Nanobody mutations against a Methylocystis chagasin-domain protein

The target is the proteinase inhibitor I42 chagasin domain-containing protein from Methylocystis.

Target sequence: MVREMAIAALLLASPALADETLRLRPGASTTLRLSETPSTGYTWRLDTAASAGLDHLQIVDGGHQRGKNLPGAPGQRLWTLRARTPGTATIRFAYQRPWEPDPVETRAVVVEISP

Starting nanobody binder, numbered sequentially along the chain: QVQLQESGGGLVQPGSSLRLSCAASGFMFDGFSMHWVRQAPGKGPEWVSIISDDGGGTNYATSVKGRFSISRDNPSKTLYLQMNSLRPEDSAVYYCARLSAIYSGPGYKGGNFDYRGQGTQVTVSS

Predicted starting complex, target first:
């Protein structure tokens, strides 16, 4: 019961309040950059089960790009998005350690693809 | 092109140790978690261990925990598996692997491992 209520609240809030909206034409590409600190073990993962419309895109995880040569500086997780077909995709990312079940942060990116 | 090349396997007696190596090229090695996976004859692949991109986090399958140790050297783009107290059930071809980086579109593999080398044979026999 508590789990269902929490999941429903998150889903209702997340679809209505995207953290970023991108507009692309079919064939266009862009790179999303999500800040992460590698020394913590946390990394951005794409949550395929929570995402929708991914077939409209080609999505590739480019890995962690280190920041400038400053000790302790955060780097960025690079995500290449290429628009394939018209439609809407909602990409949901989770910031977590891969061996732990729950994220400590999530992010939603809506991609609108139109001619 | 992504390449992974495993080495360090061999034929050993129970209780022995081996250290496996995996040379990586063709991708940003220090930006990805790396895995060891093994496959015994007639069986499906068995996940063995993971190490985070910076080496700070590790985890192991229950069957090897306490006996195996994963490590990496990012400057040399090399992954390692130290295997101690080897048992006959550890006999397998060992592969290093990266999870698929393609989450949709051409080349999508459903979250499976993207690249594996030829593997290295470990045989533990009495």
């Amino acid at each position: 019961m508590v789990r269902e209520m929490a999941i429903a609240a998150l889903l209702l809030a997340s679809p209505a309040l995207a953290d970023e909206t991108l507009r692309l034409r079919p064939g266009a590409s862009t790179t999303l950059r999500l800040s992460e600190t590698p020394s913590t073990g946390y990394t951005w993962r794409l949550d395929t089960a929570a995402s929708a419309g991914l077939d409209h895109l080609q999505i590739v995880d480019g890995g962690h790009q280190r920041g400038k040569n400053l000790p302790g500086a955060p780097g960025q997780r690079l995500w290449t998005l290429r628009a394939r077909t018209p439609g809407t995709a909602t990409i949901r990312f989770a910031y977590q350690r891969p061996w732990e079940p729950d994220p400590v942060e999530t992010r939603a990116v809506v991609v609108e693809i139109s001619p | 092109q992504v390449q992974l090349q495993e080495s360090g396997g061999g034929l050993v007696q129970p209780g022995s140790s081996l250290r496996l190596s995996c040379a990586a090229s063709g991708f940003m090695f220090d930006g990805f978690s790396m895995h060891w996976v093994r496959q015994a004859p007639g069986k499906g692949p068995e996940w063995v261990s993971i190490i985070s991109d910076d080496g700070g986090g590790t985890n192991y399958a229950t069957s090897v925990k306490g006996r195996f140790s994963i490590s990496r050297d990012n400057p040399s783009k090399t992954l390692y598996l130290q295997m101690n107290s080897l048992r006959p059930e550890d006999s397998a071809v060992y592969y290093c692997a990266r999870l698929s980086a393609i989450y949709s579109g051409p080349g999508y593999k459903g979250g499976n491992f993207d690249y594996r080398g030829q593997g290295t044979q470990v045989t533990v026999s009495s």

Every structure and change in binding described here is a prediction, not a measurement.

Trial 1. Does mutating the binder's methionine 28 to aspartate, alanine 101 to proline and isoleucine 102 to phenylalanine damage the interface? Met28 in CDR1 grazes target Gly62 to His64. In CDR3, Ala101 rests against target Asp61, their backbones hydrogen-bonded, and Ile102 brushes target Ile59 and Val60.

Result: Yes, binding likely suffers greatly. No reliable pose emerges, and no single mutation can be blamed.

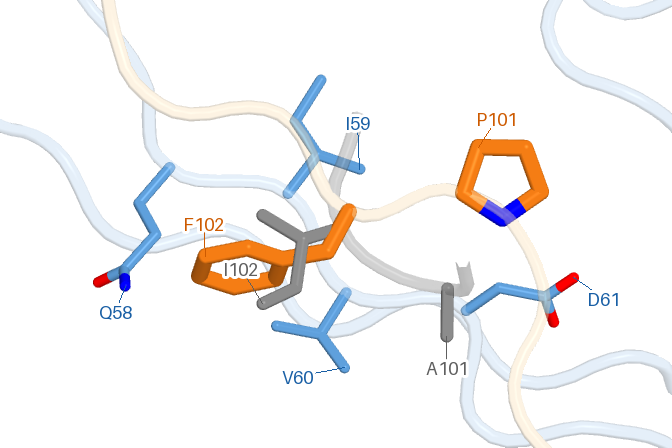
Alanine 101 to proline and isoleucine 102 to phenylalanine near target Gln58 to Asp61, with old side chains gray, new ones orange and target residues blue. In every panel, a dashed line is a polar contact in that particular model; some don't hold up in repeat predictions, and the text doesn't count them.

Trial 2. Assume the binder takes serine 33 to phenylalanine, serine 104 to isoleucine and glycine 105 to arginine. Ser33 in CDR1 has no steady partner. In CDR3, Ser104 hydrogen-bonds to the backbone of target Leu54, Leu57 and Ile59, while Gly105 skims target Leu57, Gln58 and Arg84. Is binding predicted to drop?

Result: Yes, it is predicted to drop steeply, and the binder cannot be placed with confidence. Losing the Ser104 hydroxyl may contribute, as may the added bulk.

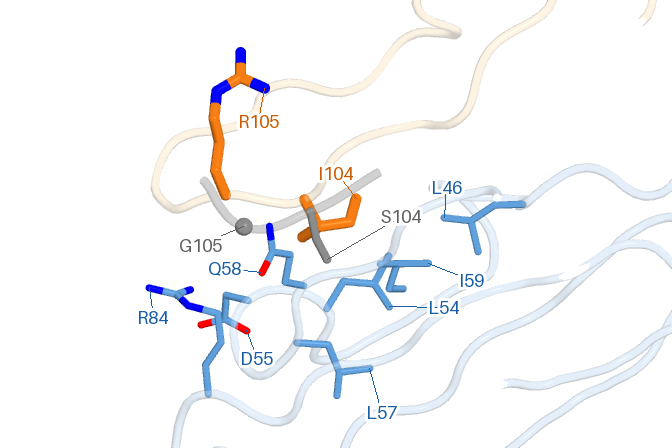
Serine 104 to isoleucine and glycine 105 to arginine near target Leu54, Leu57, Ile59 and Arg84.

Trial 3. What happens if the binder takes threonine 58 to phenylalanine, alanine 101 to leucine and glycine 105 to isoleucine? Thr58 in CDR2 brushes target Trp99, Ala101 pairs with target Asp61, and Gly105 skims target Leu57, Gln58 and Arg84.

Result: Predicted binding gets much weaker, with no dependable pose. Both trials that enlarge Gly105 fare badly, hinting at limited room, but neither isolates it.

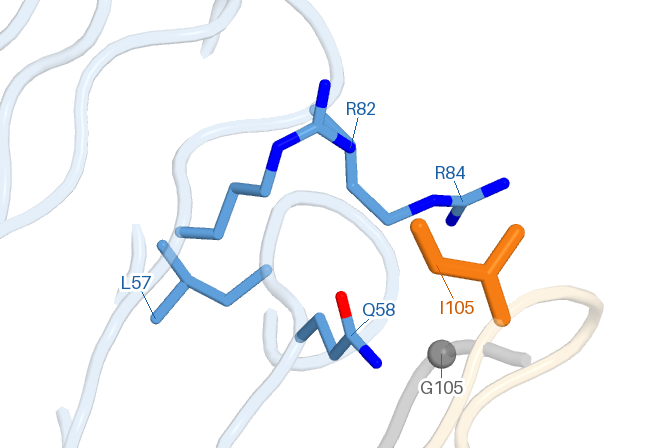
Glycine 105 to isoleucine near target Leu57, Gln58 and Arg84.

Trial 4. Does mutating the binder's methionine 28 to asparagine, aspartate 53 to serine and glycine 57 to threonine harm the interface? Met28 grazes target Gly62 to His64. In CDR2, Asp53 lies near target Glu36, and Gly57 just reaches target Trp99.

Result: No, binding likely benefits greatly, and this becomes the baseline. Thr57 hydrogen-bonds to the backbone of target Ser39 and Gly41 and nestles against Thr40, Gly41 and Trp99. Binder Asn28 and Ser53 make only light contact. Removing a repulsion between carboxylates and adding the threonine contacts may both help, apparently outweighing contacts lost by binder Asp30 and Tyr103.

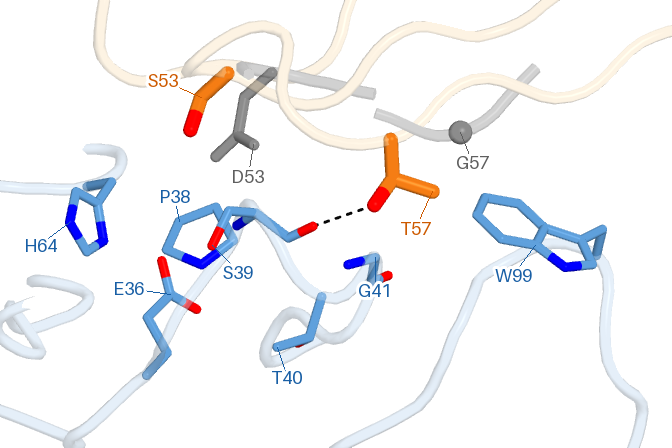
Glycine 57 to threonine and aspartate 53 to serine near target Glu36, Ser39, Gly41 and Trp99.

Trial 5. Suppose the binder's glycine 31 is mutated to asparagine. This CDR1 residue shares a backbone hydrogen bond with target His64. Is binding expected to fall?

Result: Yes, it is expected to fall sharply, and no trustworthy pose remains. The close approach of the two backbones may suit glycine best.

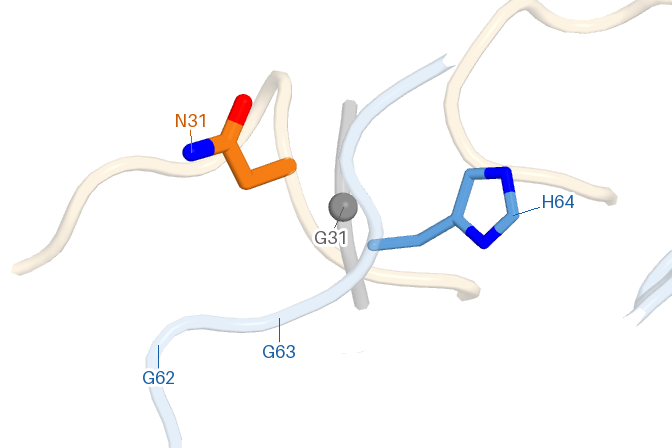
Glycine 31 to asparagine near target Gly62, Gly63 and His64.

Trial 6. What follows from mutating the binder's asparagine 59 to leucine? Asn59 in CDR2 lies against target Trp99.

Result: Predicted binding gets far weaker, leaving the pose uncertain. A flat amide may fit against the indole ring better than a branched aliphatic group does.

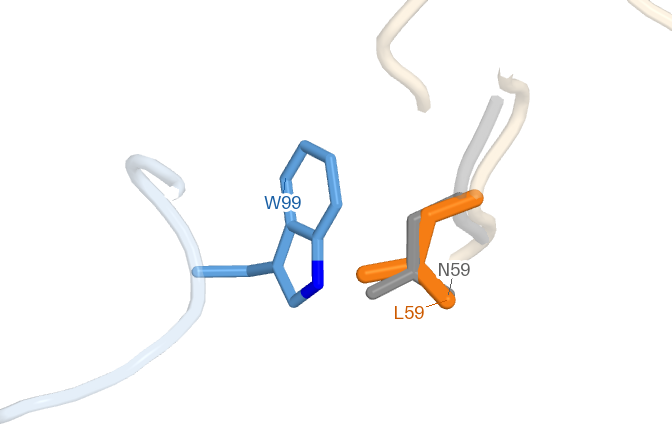
Asparagine 59 to leucine beside target Trp99.

Trial 7. Is the interface hurt by mutating the binder's asparagine 28 to aspartate, glycine 31 to arginine and tyrosine 103 to phenylalanine? Asn28 grazes target Gly62 and His64, and Gly31 bonds to that histidine's backbone. Tyr103 in CDR3 leans on target Leu46 and pairs with the Ile59 backbone.

Result: Yes, binding likely suffers. Arg31 keeps the backbone bond, Phe103 contacts target Leu46, Ile59, Asp61 and Trp79, and Asp28 has no steady partner. Binder Asp54 loses its hydrogen bond to target Ser39, but Ser104 gains others, so the contacts give no clear explanation.

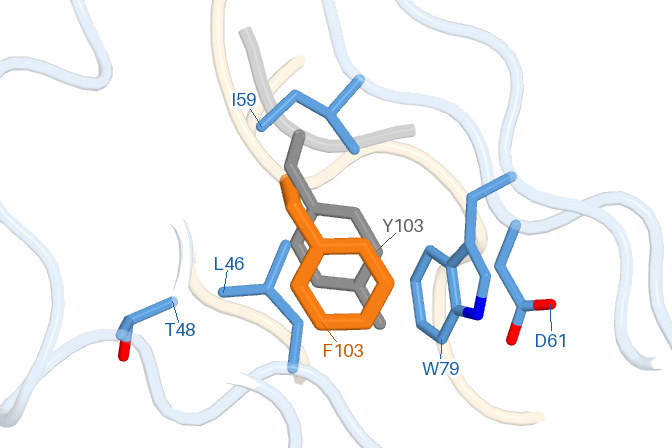
Tyrosine 103 to phenylalanine among target Leu46, Ile59, Asp61 and Trp79.

Trial 8. Assume the binder's alanine 101, which rests on target Asp61 and bonds to its backbone, is mutated to tyrosine. Is binding predicted to drop?

Result: No, it is predicted to stay about level, and the baseline stands. The pose shifts, with Tyr101 keeping the bond and reaching target Leu46 and Trp79. Binder Tyr103 leaves that leucine, so one contact may simply replace another.

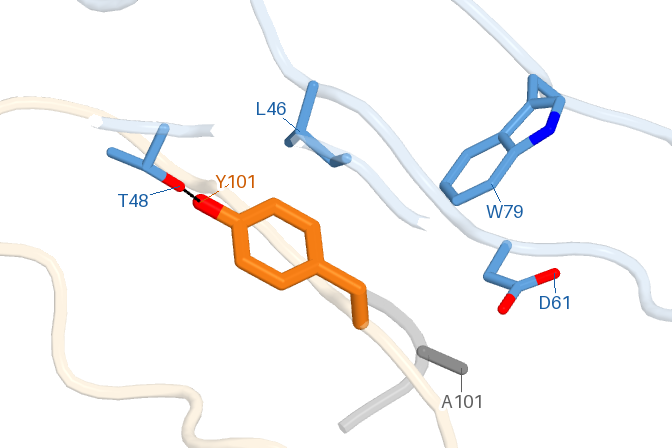
Alanine 101 to tyrosine near target Leu46, Asp61 and Trp79.

Trial 9. What happens if the binder takes threonine 57 to histidine, alanine 101 to lysine and tyrosine 103 to leucine? Thr57 engages target Ser39 to Gly41 and Trp99, Ala101 meets target Asp61, and Tyr103 meets target Leu46 and Ile59.

Result: Modelled binding gets much weaker. Lys101 and Leu103 keep their backbone bonds, but His57 retains only the contact with target Trp99. Losing the threonine's hydrogen bonds is a plausible cause, though it is not tested alone.

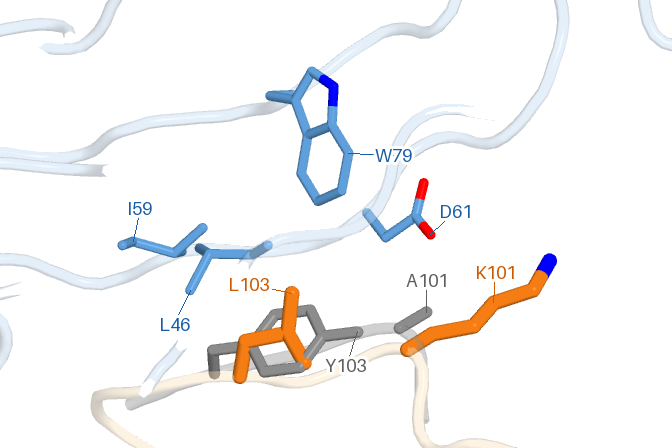
Tyrosine 103 to leucine and alanine 101 to lysine near target Leu46, Ile59, Asp61 and Trp79.

Trial 10. Does mutating only the binder's alanine 101 to lysine, where it pairs with target Asp61, damage the interface?

Result: Yes, binding likely suffers. Lys101 forms no salt bridge with the aspartate. In a shifted pose it bonds to target Arg45 and touches Leu46 and Thr48, while binder Tyr103 loses its backbone bond to target Ile59. Disturbed CDR3 pairing may explain the cost.

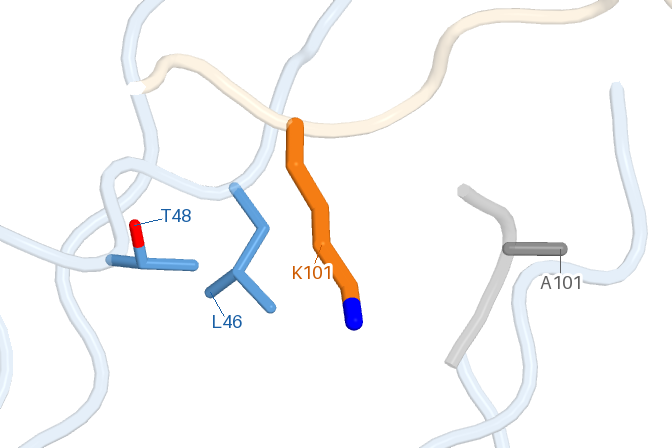
Alanine 101 to lysine near target Leu46 and Thr48, with the old binder laid onto the new pose.

Trial 11. Suppose the binder's glycine 31, backbone partner of target His64, is mutated to leucine. Is binding expected to decline?

Result: Yes, a large decline is expected, with no credible pose. As with asparagine, a side chain that branches near the backbone may crowd this spot.

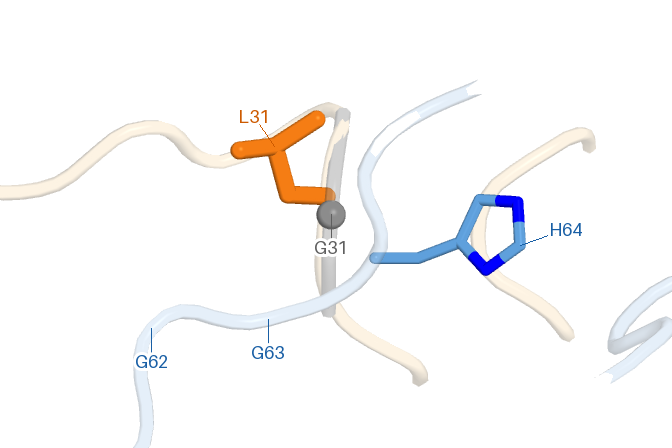
Glycine 31 to leucine near target Gly62, Gly63 and His64.

Trial 12. What comes of mutating the binder's isoleucine 50 to leucine? Ile50 in CDR2 sits against target Pro98 and Trp99.

Result: Predicted binding gets weaker. Leu50 keeps the tryptophan contact but loses the proline, suggesting that shape matters here as well as hydrophobicity.

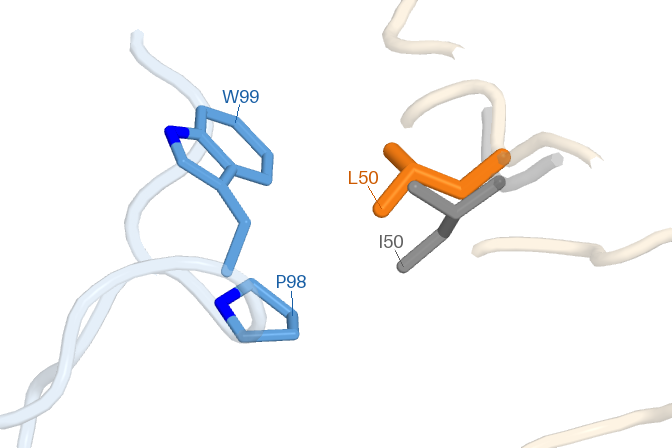
Isoleucine 50 to leucine beside target Pro98 and Trp99.

Trial 13. Would mutating the binder's asparagine 59 to histidine, where it lies against target Trp99, damage the interface?

Result: No, it likely benefits binding, and His59 joins the baseline. The partner is unchanged, so the contacts alone do not explain the gain. A flat imidazole may cover the indole better than the smaller amide or the nonplanar leucine.

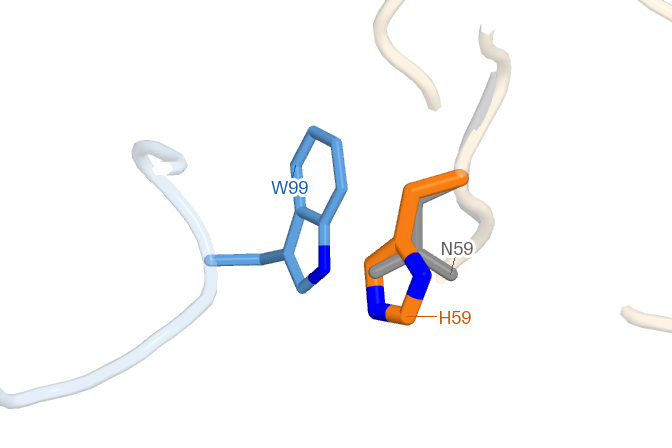
Asparagine 59 to histidine beside target Trp99.

Trial 14. Assume the binder takes alanine 101 to proline alone. In the current baseline, Ala101 only brushes target Asp61. Is binding predicted to drop?

Result: No, it is predicted to rise greatly, and Pro101 is carried forward. It sits against target Asp61 with the backbone bond restored. Binder Tyr103 regains target Asp61 and Trp79, and binder Ser104 bonds to target Leu54. Proline may hold CDR3 in a fitting shape, as alanine, tyrosine and lysine cannot. The loss in trial 1 may therefore reflect the accompanying mutations or the different baseline.

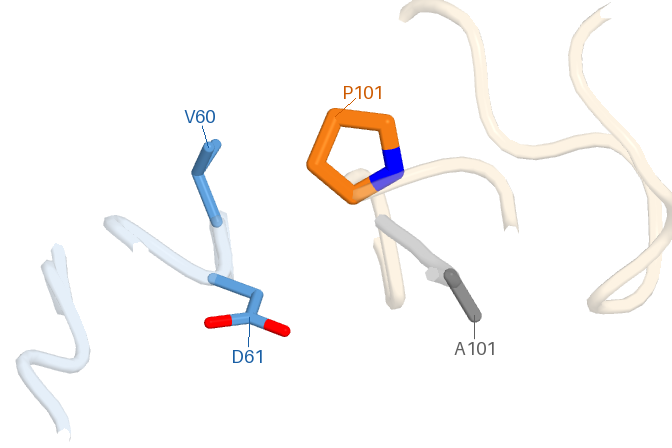
Alanine 101 to proline beside target Val60 and Asp61.

Trial 15. What happens on mutating the binder's glycine 31 to lysine, at the backbone bond with target His64?

Result: Computed binding gets weaker. Lys31 keeps the bond and lies along target Gly63 and His64, while binder Ser104 loses a hydrogen bond to target Ile59. Slender side chains seem less disruptive here than asparagine or leucine, yet glycine still does best.

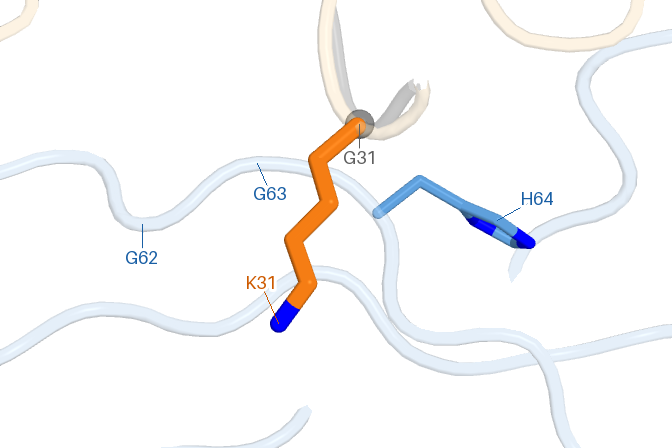
Glycine 31 to lysine near target Gly62, Gly63 and His64.

Trial 16. Does mutating the binder's serine 53 to lysine harm the interface? Ser53 lightly touches target Pro38 and His64.

Result: Yes, binding likely suffers severely, and no convincing pose appears. Although target Glu36 offers an opposite charge nearby, the space may be too tight for lysine.

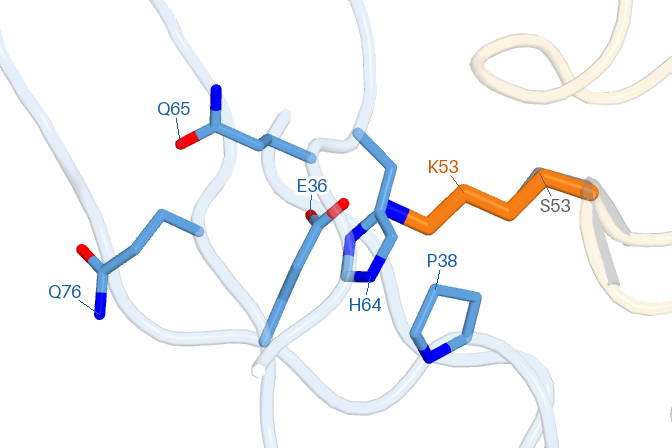
Serine 53 to lysine near target Glu36, Pro38 and His64, with the variant laid onto the baseline pose.

Trial 17. Suppose the binder's phenylalanine 32 is mutated to tyrosine. This CDR1 ring covers target Asp61, Gly62 and Gly63. Is binding predicted to fall?

Result: No, it is predicted to stay roughly level, and the baseline keeps Phe32. Tyr32 covers the same residues and adds hydrogen bonds to their backbone, which may only repay the cost of taking its hydroxyl out of water.

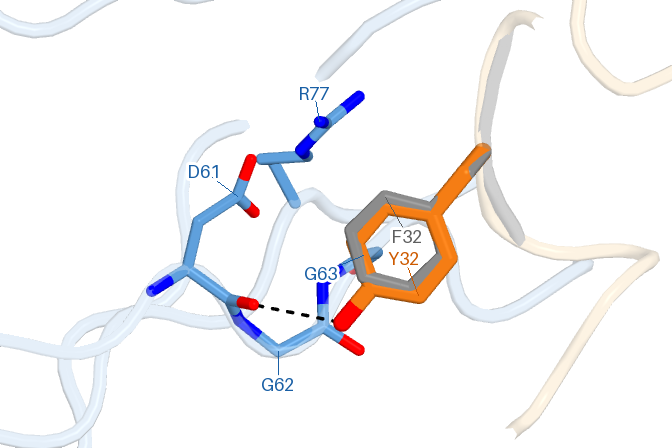
Phenylalanine 32 to tyrosine near target Asp61, Gly62, Gly63 and Arg77.

The best design is the baseline from trial 14, predicted to bind far better than the start. It carries methionine 28 to asparagine, aspartate 53 to serine, glycine 57 to threonine, asparagine 59 to histidine and alanine 101 to proline.

Final sequence: QVQLQESGGGLVQPGSSLRLSCAASGFNFDGFSMHWVRQAPGKGPEWVSIISSDGGTTHYATSVKGRFSISRDNPSKTLYLQMNSLRPEDSAVYYCARLSPIYSGPGYKGGNFDYRGQGTQVTVSS

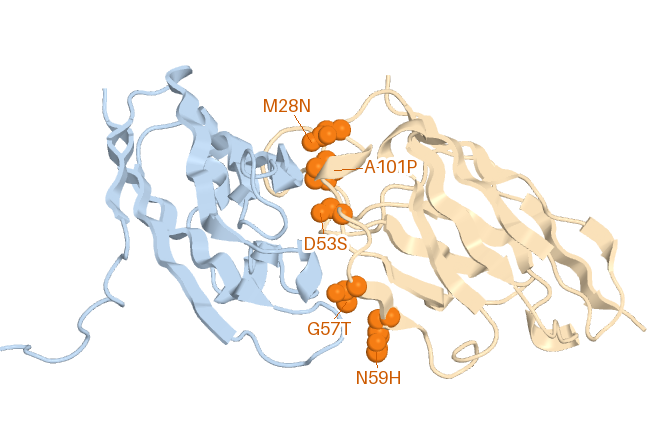
The final complex, with the target pale blue, the binder pale orange and side chains that differ from the start as orange spheres.

Against this target, the predictions favor a binder that pairs with the backbone of the strand from Ile59 to His64. On the binder, that means glycine at 31, an aromatic ring at 32 and rigid proline at 101, with Tyr103 against target Leu46 and Trp79 and a small, polar Ser104 supplying hydrogen bonds. Around target Trp99, they favor the binder's beta-branched Ile50, flat His59 and Thr57, which also bonds to the backbone of target Ser39 and Gly41. Binder position 53 appears best small and neutral.

The predictions disfavor replacing binder Gly31, putting lysine at 53 or 101, or putting leucine at 50 or 59. An acid near target Glu36 and bulk at binder 104 or 105 also look best avoided, though that evidence comes only from combined mutations.